The chosen site on the target, a bacterial DUF5680 domain-containing protein, mixes two kinds of chemistry. Aromatic and aliphatic side chains, which favor burial, lie among charged ones that are costly to strip of water. All structures and binding effects described here were computed, not measured.

Target sequence: MSEITKEFIQFLIRAKQNTYAGDGEESEPSRPCSKDLHYQEGEFLYIDTYLGSFDFIGEEAVWKNGRPIWGMNYYGRMLVDDIPEGFIKCLKEALKNVPASAPYRGPETFKYGSFEYYCEWKGNVECFEGNEKILFEGKIIYKLSFHGGTLK

Starting 68-residue minibinder: MLTEEEKEARKKLKRFIMRQENVDDLSDLSDEQIKKAIKSGEIQEAVKKYFGEDLTEEEVFELVKELQ

Folding the sequences together gives this model.
């Protein structure tokens, strides 16, 4: 029985838009030095937990009525020491444009000034893997890999 | 008067803090948030890397206030 409904997808998109990519408030750390962001609507709870900042690892997960039903792990790295101005804005804006058909990271492409965001994936919302990267003036400055799917 | 090297180090530090704190504008951080961010020690390491100096937490705080 699939918990992946239109309601779930719309919730996941709103959760992503209202946490890291938005002005979401941090909650208490769940692990030493973690950053945790929560979003809840009705039956659904979304938690994004991660460690690190420039090189970072984390997990987004969704519960329905207390039962975990979906999750995604990710690992990302800054590839440069001198971060170009506008990088954070580029990343956040790309993630705000997360497509309902692939509700993982951002869209296949997104341009922001001298930045180019790319995301590619295989599979579907029930079992997927993929990666994202950001180029600045044609050079890769950031990359992230991800995978996840439904939980039983 | 700031040298070109000092101006560049300040820009690098500002961008570092913005990435660490996940903010689009450094001025979005309150004094309390800045003090908390300094406690991890990562900003002091960045200051040493970009400026070549070991600054105290208070000196780092004042520098961040100047960058806002």
């Amino acid at each position: 029985m699939s918990e992946i409904t239109k309601e779930f997808i719309q919730f996941l998109i709103r959760a992503k838009q209202n946490t890291y990519a938005g002005d979401g408030e941090e909650s208490e750390p769940s692990r030493p030095c973690s950053k945790d962001l929560h979003y809840q609507e009705g039956e659904f709870l979304y938690i994004d937990t991660y460690l690190g900042s420039f090189d970072f690892i984390g997990e987004e997960a969704v519960w329905k009525n207390g039962r975990p039903i979906w999750g995604m792990n990710y690992y990302g790295r800054m590839l440069v020491d001198d971060i170009p101005e506008g990088f954070i804005k580029c990343l956040k804006e790309a993630l705000k444009n997360v497509p309902a058909s692939a509700p993982y990271r951002g869209p296949e492409t997104f341009k922001y000034g001298s930045f180019e965001y790319y995301c590619e994936w295989k599979g579907n919302v029930e079992c997927f893997e993929g990666n994202e990267k950001i180029l600045f003036e044609g050079k890769i400055i950031y990359k992230l890999s991800f995978h996840g799917g439904t939980l039983k | 008067m700031l040298t070109e090297e000092e101006k560049e180090a300040r820009k690098k530090l500002k961008r570092f803090i913005m990435r660490q704190e996940n903010v689009d504008d450094l001025s979005d951080l309150s004094d309390e948030q800045i003090k908390k961010a300094i406690k991890s020690g990562e900003i002091q390491e960045a200051v040493k890397k970009y400026f070549g100096e070991d600054l105290t937490e208070e000196e780092v705080f004042e520098l961040v206030k100047e960058l806002q």

The starting design had no reliably predicted binding mode. Each variant was made from, and compared with, the best design so far (the parent). All mutations were in the binder.

## Variant 1: position 12

Lysine 12 to arginine was predicted to be binding-neutral. The exchange preserved a positive charge in helix 1, and neither design docked convincingly. Lys12 stayed.

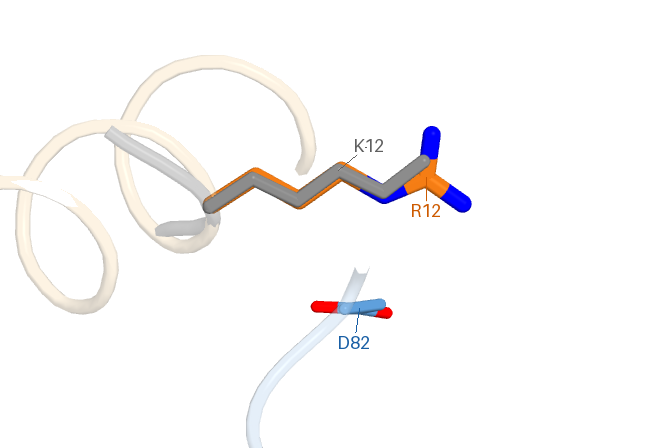
Lysine 12 to arginine with target Asp82; old side chains are gray, new ones orange and target residues blue. Dashes in these pictures mark polar contacts in a single prediction; a bond that most other predictions lack is treated as absent in the text.

## Variant 2: position 49

The binder was altered by lysine 49 to glutamate, and its predicted grip loosened. Neither design had a dependable pose, so no contact explained the cost of this charge reversal in helix 3. It was dropped.

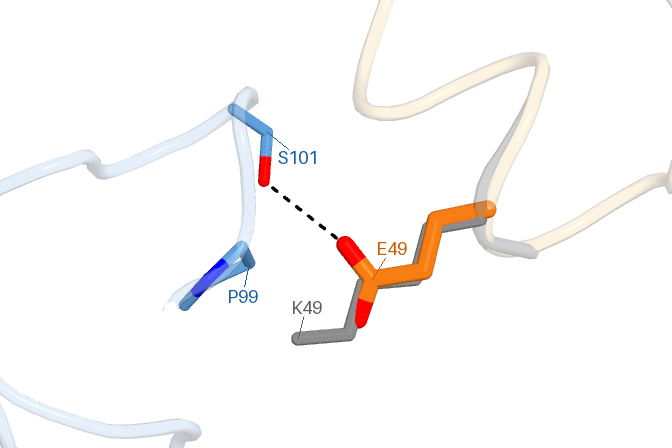
Lysine 49 to glutamate with target Pro99 and Ser101, the old binder laid onto the new pose.

## Variant 3: position 19

Carrying arginine 19 to glutamine, the binder was predicted to bind like its parent. This helix 1 side chain lost its charge but remained polar, and the pose remained uncertain. Arg19 stayed.

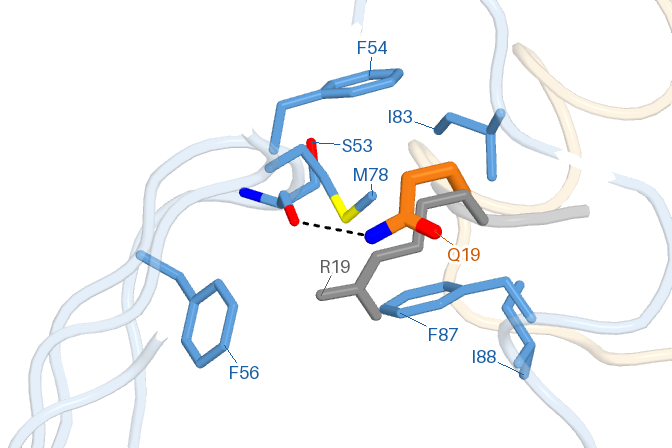
Arginine 19 to glutamine with target Phe54, Met78, Ile83 and Phe87.

## Variant 4: position 19

Arginine 19 to leucine was affinity-enhancing in the prediction. A well-defined complex appeared, with Leu19 against target Met78, Ile83, Phe87 and Ile88. Since glutamine had not helped, the gain probably required a nonpolar side chain to cover this patch, beyond mere removal of charge. This variant became the parent.

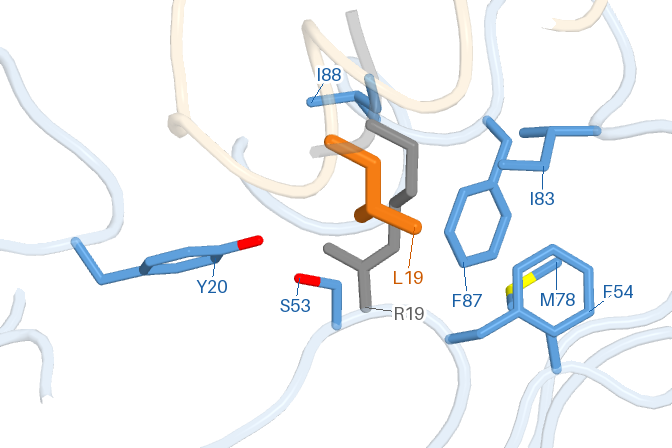
Arginine 19 to leucine with target Met78, Ile83, Phe87 and Ile88.

## Variant 5: positions 15, 40 and 42

Arginine 15 to asparagine, serine 40 to glycine and glutamate 42 to asparagine were together a predicted loss for binding. The pose became unreliable. In the parent, Arg15 of helix 1 formed salt bridges with target Asp82 and Glu85, which neutral asparagine could not reproduce. Loop residue Ser40 touched target Cys33, and Glu42 of helix 3 hydrogen-bonded to target Ser53. The effects were inseparable, and the set was discarded.

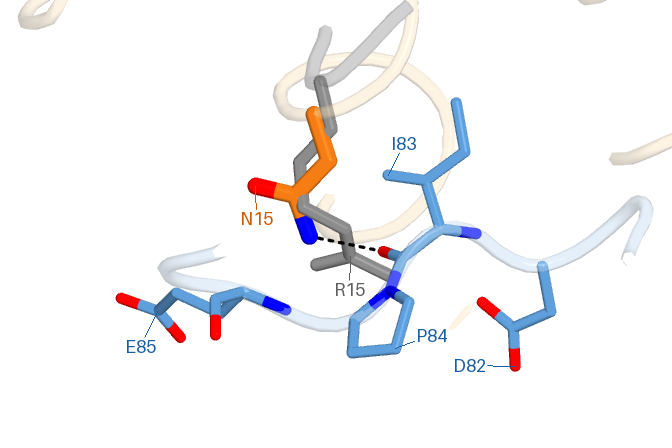
Arginine 15 to asparagine with target Asp82, Ile83 and Glu85.

## Variant 6: positions 12, 21 and 39

With lysine 12 to glutamate, glutamate 21 to asparagine and lysine 39 to glutamate, the modelled grip loosened greatly. No credible pose remained. Lys12 had rested on target Asp82, where an acid might be repelled. Glu21 of helix 1 had paired with target Lys35, despite lying near the like-charged Glu26, while Lys39 of helix 2 only grazed target Cys33. None could be blamed alone, and none was kept.

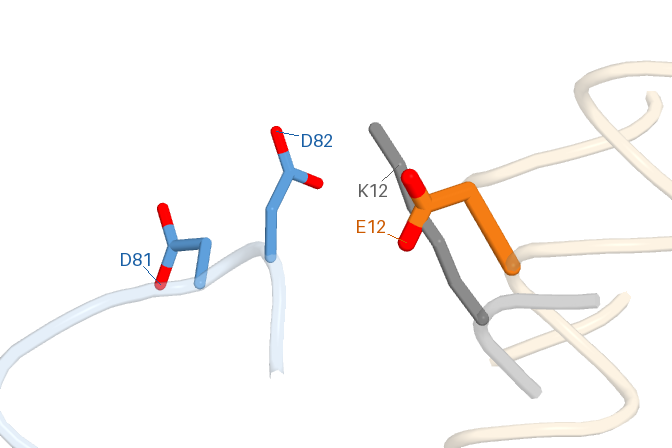
Lysine 12 to glutamate with target Asp81 and Asp82.

## Variant 7: positions 19, 24 and 49

Carrying leucine 19 to serine, aspartate 24 to isoleucine and lysine 49 to arginine, the binder was predicted to bind far worse than its parent. Docking became uncertain. Serine offered little to the hydrophobic patch, and isoleucine could not replace the salt bridge from loop residue Asp24 to target Lys92. Arginine retained the charge with which Lys49 had engaged target Asp81. The set was rejected, its individual effects unresolved.

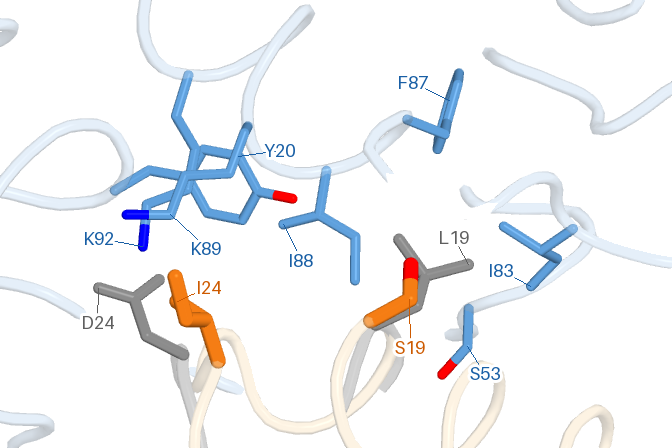
Aspartate 24 to isoleucine and leucine 19 to serine, laid onto the parent's pose, with target Phe87, Ile88 and Lys92.

## Variant 8: position 18

Methionine 18 to valine was strongly affinity-reducing by computation. The defined pose vanished, although Met18 had only brushed target Ile88. That contact hardly explained the loss; β-branched valine may have suited helix 1 poorly. Met18 stayed.

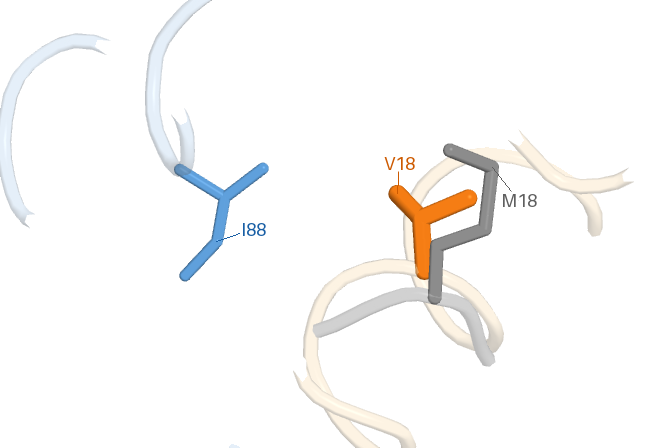
Methionine 18 to valine with target Ile88.

## Variant 9: position 42

Glutamate 42 to phenylalanine was a predicted gain for binding. The ring kept the contact with target Gly52 but gave up the hydrogen bonds to target Ser53, which found a new partner in binder Gln20. A flat ring may cover the backbone at a glycine well, without the cost of desolvating a carboxylate. Phe42 was carried forward.

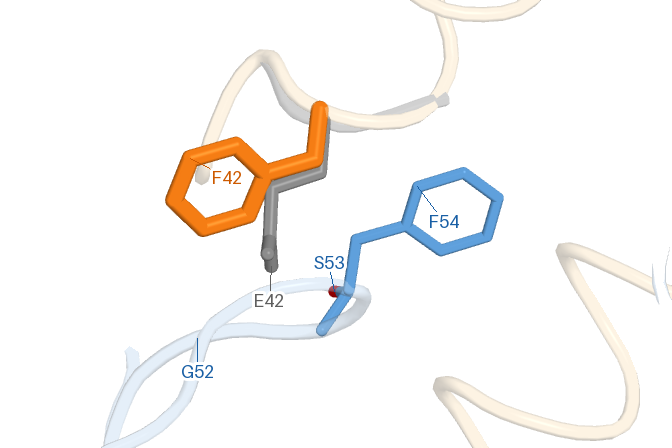
Glutamate 42 to phenylalanine with target Gly52, Ser53 and Phe54.

## Variant 10: position 40

Serine 40 to leucine sharply weakened the predicted grip. Ser40 had sat against target Cys33, whereas the variant had no trustworthy pose. The larger side chain may have crowded that contact or disturbed the binder's loop, and it was not adopted.

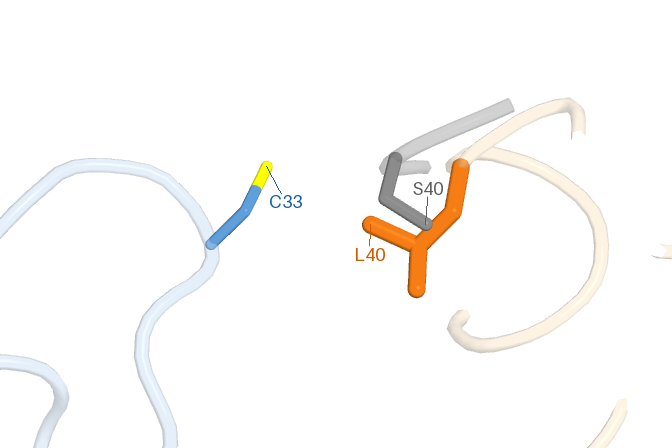
Serine 40 to leucine with target Cys33.

## Variant 11: position 36

Carrying lysine 36 to arginine, the binder was expected to bind about as well as its parent. This helix 2 position traded a salt bridge with target Glu28 for a glancing contact with Pro29, and binder Leu19 lost touch with target Phe87. The bridge thus seemed dispensable, but the parent was unchanged.

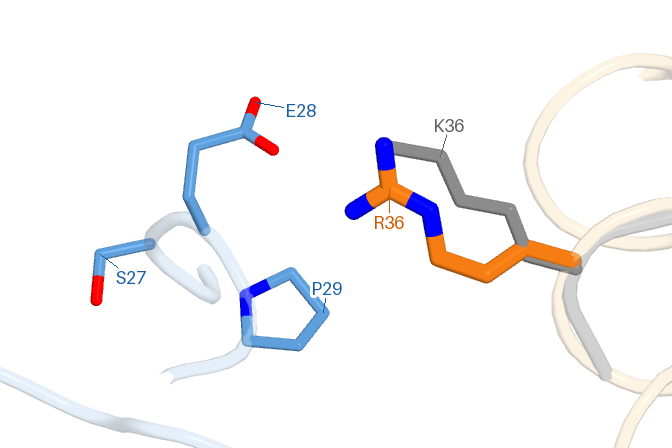
Lysine 36 to arginine with target Glu28 and Pro29.

## Variant 12: positions 15, 19 and 40

Arginine 15 to histidine, leucine 19 to glutamate and serine 40 to valine were jointly predicted to reduce affinity greatly. The complex lost definition. Histidine was a poor substitute for Arg15's salt bridges, glutamate put a charge where leucine had met the hydrophobic patch (including target Phe54), and valine added bulk where serine had met target Cys33. Any could have contributed; all were dropped.

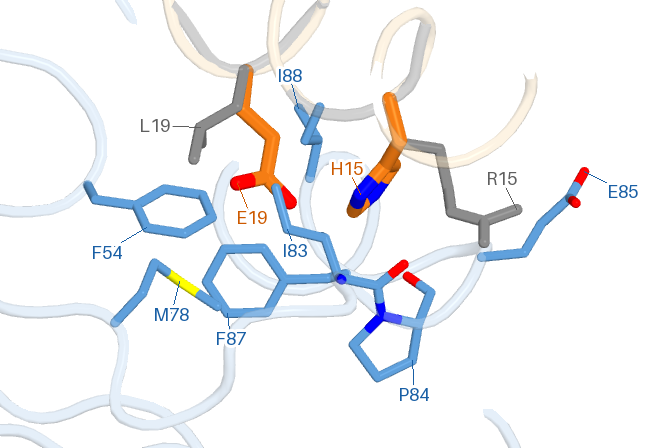
Leucine 19 to glutamate and arginine 15 to histidine, laid onto the parent's pose, with target Met78, Ile83, Glu85 and Phe87.

## Variant 13: position 19

Leucine 19 to phenylalanine was a computed gain for binding. The ring retained target Phe54, Ile83, Phe87 and Ile88, released Met78, and reached Ser53 and Phe56. Binder Phe42 also came against target Ser53. The larger aromatic surface apparently filled this phenylalanine-rich patch better, and Phe19 entered the parent.

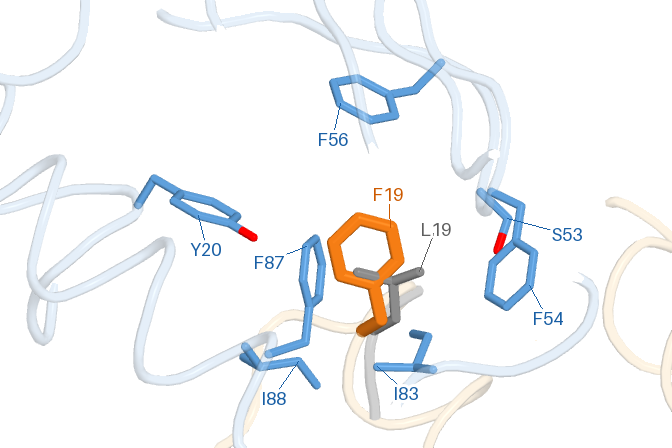
Leucine 19 to phenylalanine with target Ser53, Phe54, Phe56 and Phe87.

## Variant 14: position 19

Phenylalanine 19 to histidine loosened the modelled grip. His19 hydrogen-bonded to the backbone of target Ser53 and touched Met78, Ile83 and Ile88, but lost Phe54, Phe56 and Phe87. The new bond seemingly could not repay the lost aromatic packing, and Phe19 stayed.

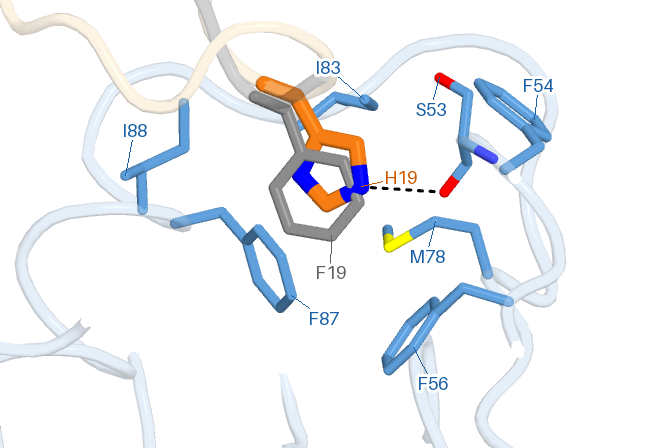
Phenylalanine 19 to histidine with target Ser53, Phe54, Phe56 and Phe87.

## Variant 15: positions 18, 22 and 24

Carrying methionine 18 to glutamate, asparagine 22 to glycine and aspartate 24 to glutamate, the binder was predicted to bind better than its parent. Glu18 made no persistent contact. In the loop, Asn22 had hydrogen-bonded to target Tyr20 and Lys92; Gly22 held only Lys92, through its backbone. Glu24 replaced the Lys92 salt bridge with packing against target Ile88, Lys89 and Lys92.

Elsewhere, binder Phe19 exchanged target Ile88 for Tyr142, the binder's Glu21 backbone bonded to target Lys35, and binder Phe16 left target Ser53. Glycine's flexibility and glutamate's reach may have reseated the loop, though no mutation was isolated. All three were kept.

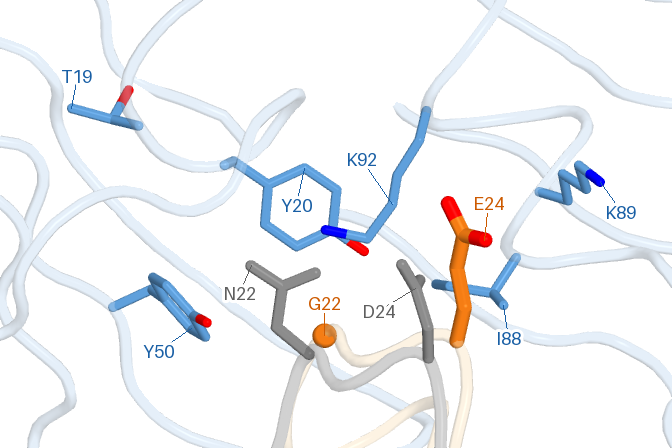
Asparagine 22 to glycine and aspartate 24 to glutamate with target Tyr20, Ile88, Lys89 and Lys92.

## Variant 16: position 33

Glutamine 33 to tyrosine was affinity-reducing in the model. Gln33 of helix 2 had scarcely met target Glu26; tyrosine lay against it and hydrogen-bonded to target Lys35, while binder Phe16 regained target Ser53. These added contacts did not explain the loss. Gln33 stayed.

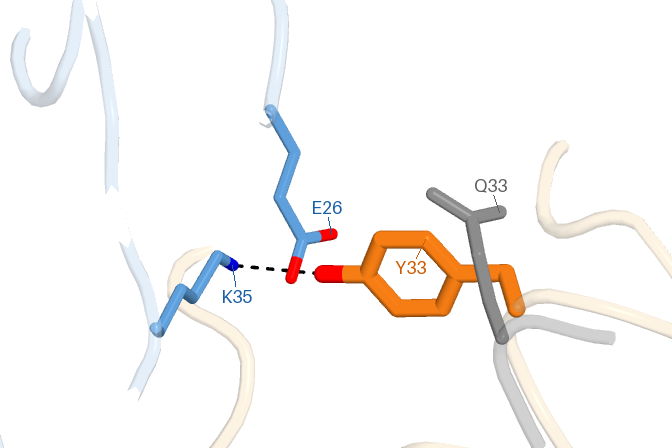
Glutamine 33 to tyrosine with target Glu26 and Lys35.

## Variant 17: position 53

Glutamate 53 to isoleucine was computed to be binding-neutral. Neither side chain at this binder loop position engaged the target consistently, although binder Glu24 gained a salt bridge with target Lys89. The mutation was not retained.

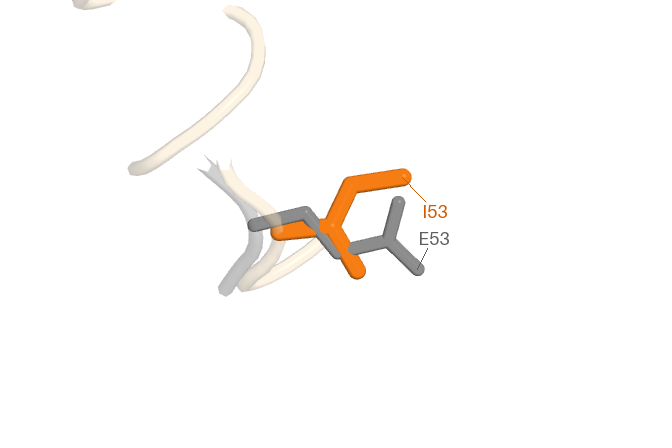
Glutamate 53 to isoleucine, with no target residue close enough to draw.

## Variant 18: position 3

Threonine 3 to serine left the predicted grip about as it was. Both residues, in the N-terminal loop, lacked lasting target contacts. Binder Glu21 approached the like-charged target Glu26 without evident cost. Thr3 stayed.

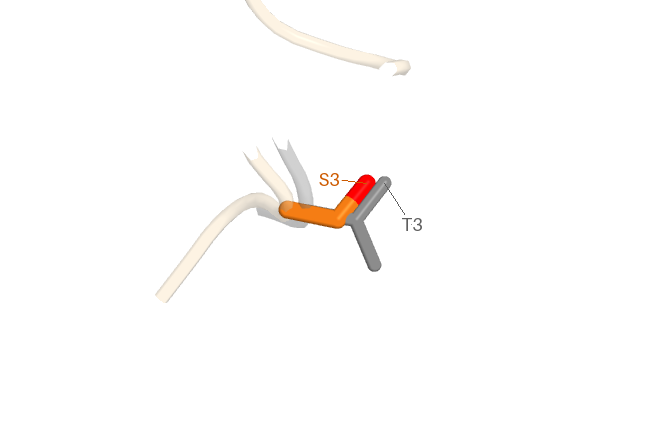
Threonine 3 to serine, with no target residue close enough to draw.

## Variant 19: positions 16 and 19

Carrying phenylalanine 16 to leucine and phenylalanine 19 to tyrosine, the binder was predicted to outperform its parent. Leu16 of helix 1 preserved the contact with target Phe54. Tyr19 kept the ring's packing and added a hydrogen bond to the Phe54 backbone, while binder Glu24 paired with target Lys89. Unlike histidine, tyrosine bonded without sacrificing aromatic contacts, a plausible benefit that could not be separated from Leu16's effect. Both were kept.

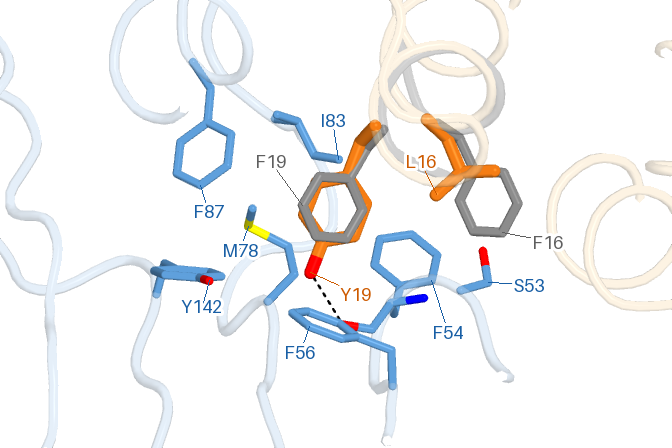
Phenylalanine 19 to tyrosine and phenylalanine 16 to leucine with target Phe54, Phe56, Met78, Phe87 and Tyr142.

## The resulting design

Variant 19 was the best overall, with a confidently modelled interface and far better predicted binding than the start. It differed from the start by Leu16, Glu18, Tyr19, Gly22, Glu24 and Phe42.

Its sequence: MLTEEEKEARKKLKRLIEYQEGVEDLSDLSDEQIKKAIKSGFIQEAVKKYFGEDLTEEEVFELVKELQ

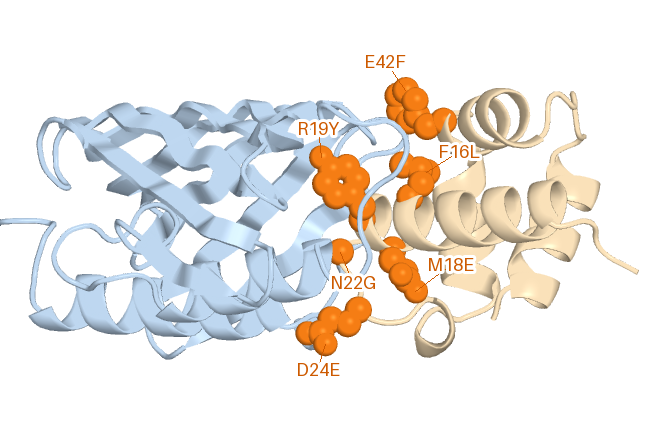
The final complex, with the target pale blue, the binder pale orange and side chains differing from the start as orange spheres.

## What the predictions favored

The predictions favored, above all, a large aromatic side chain at binder position 19, set against target Phe54, Phe56, Met78, Ile83, Phe87 and Tyr142. Phenylalanine surpassed leucine, and tyrosine served in the best design. Nonpolar residues flanked this anchor: Leu16 on target Phe54, and Phe42 on target Gly52 and Ser53, with binder Gln20 hydrogen-bonding to that serine.

Around this core, the favored design matched charges, though most pairings were not tested singly. Binder Arg15 and Lys49 met the acidic stretch of target Asp81, Asp82 and Glu85. Binder Glu21 and Glu24 met target Lys35 and Lys89, and the Gly22 backbone held target Lys92. The small Ser40 sat against target Cys33.

The predictions argued against charged or smaller polar residues at binder position 19, valine at 18, leucine at 40, tyrosine at 33 and glutamate at 49. Added contacts alone did not ensure better predicted binding, and hydrogen bonds appeared most useful when the hydrophobic packing was preserved.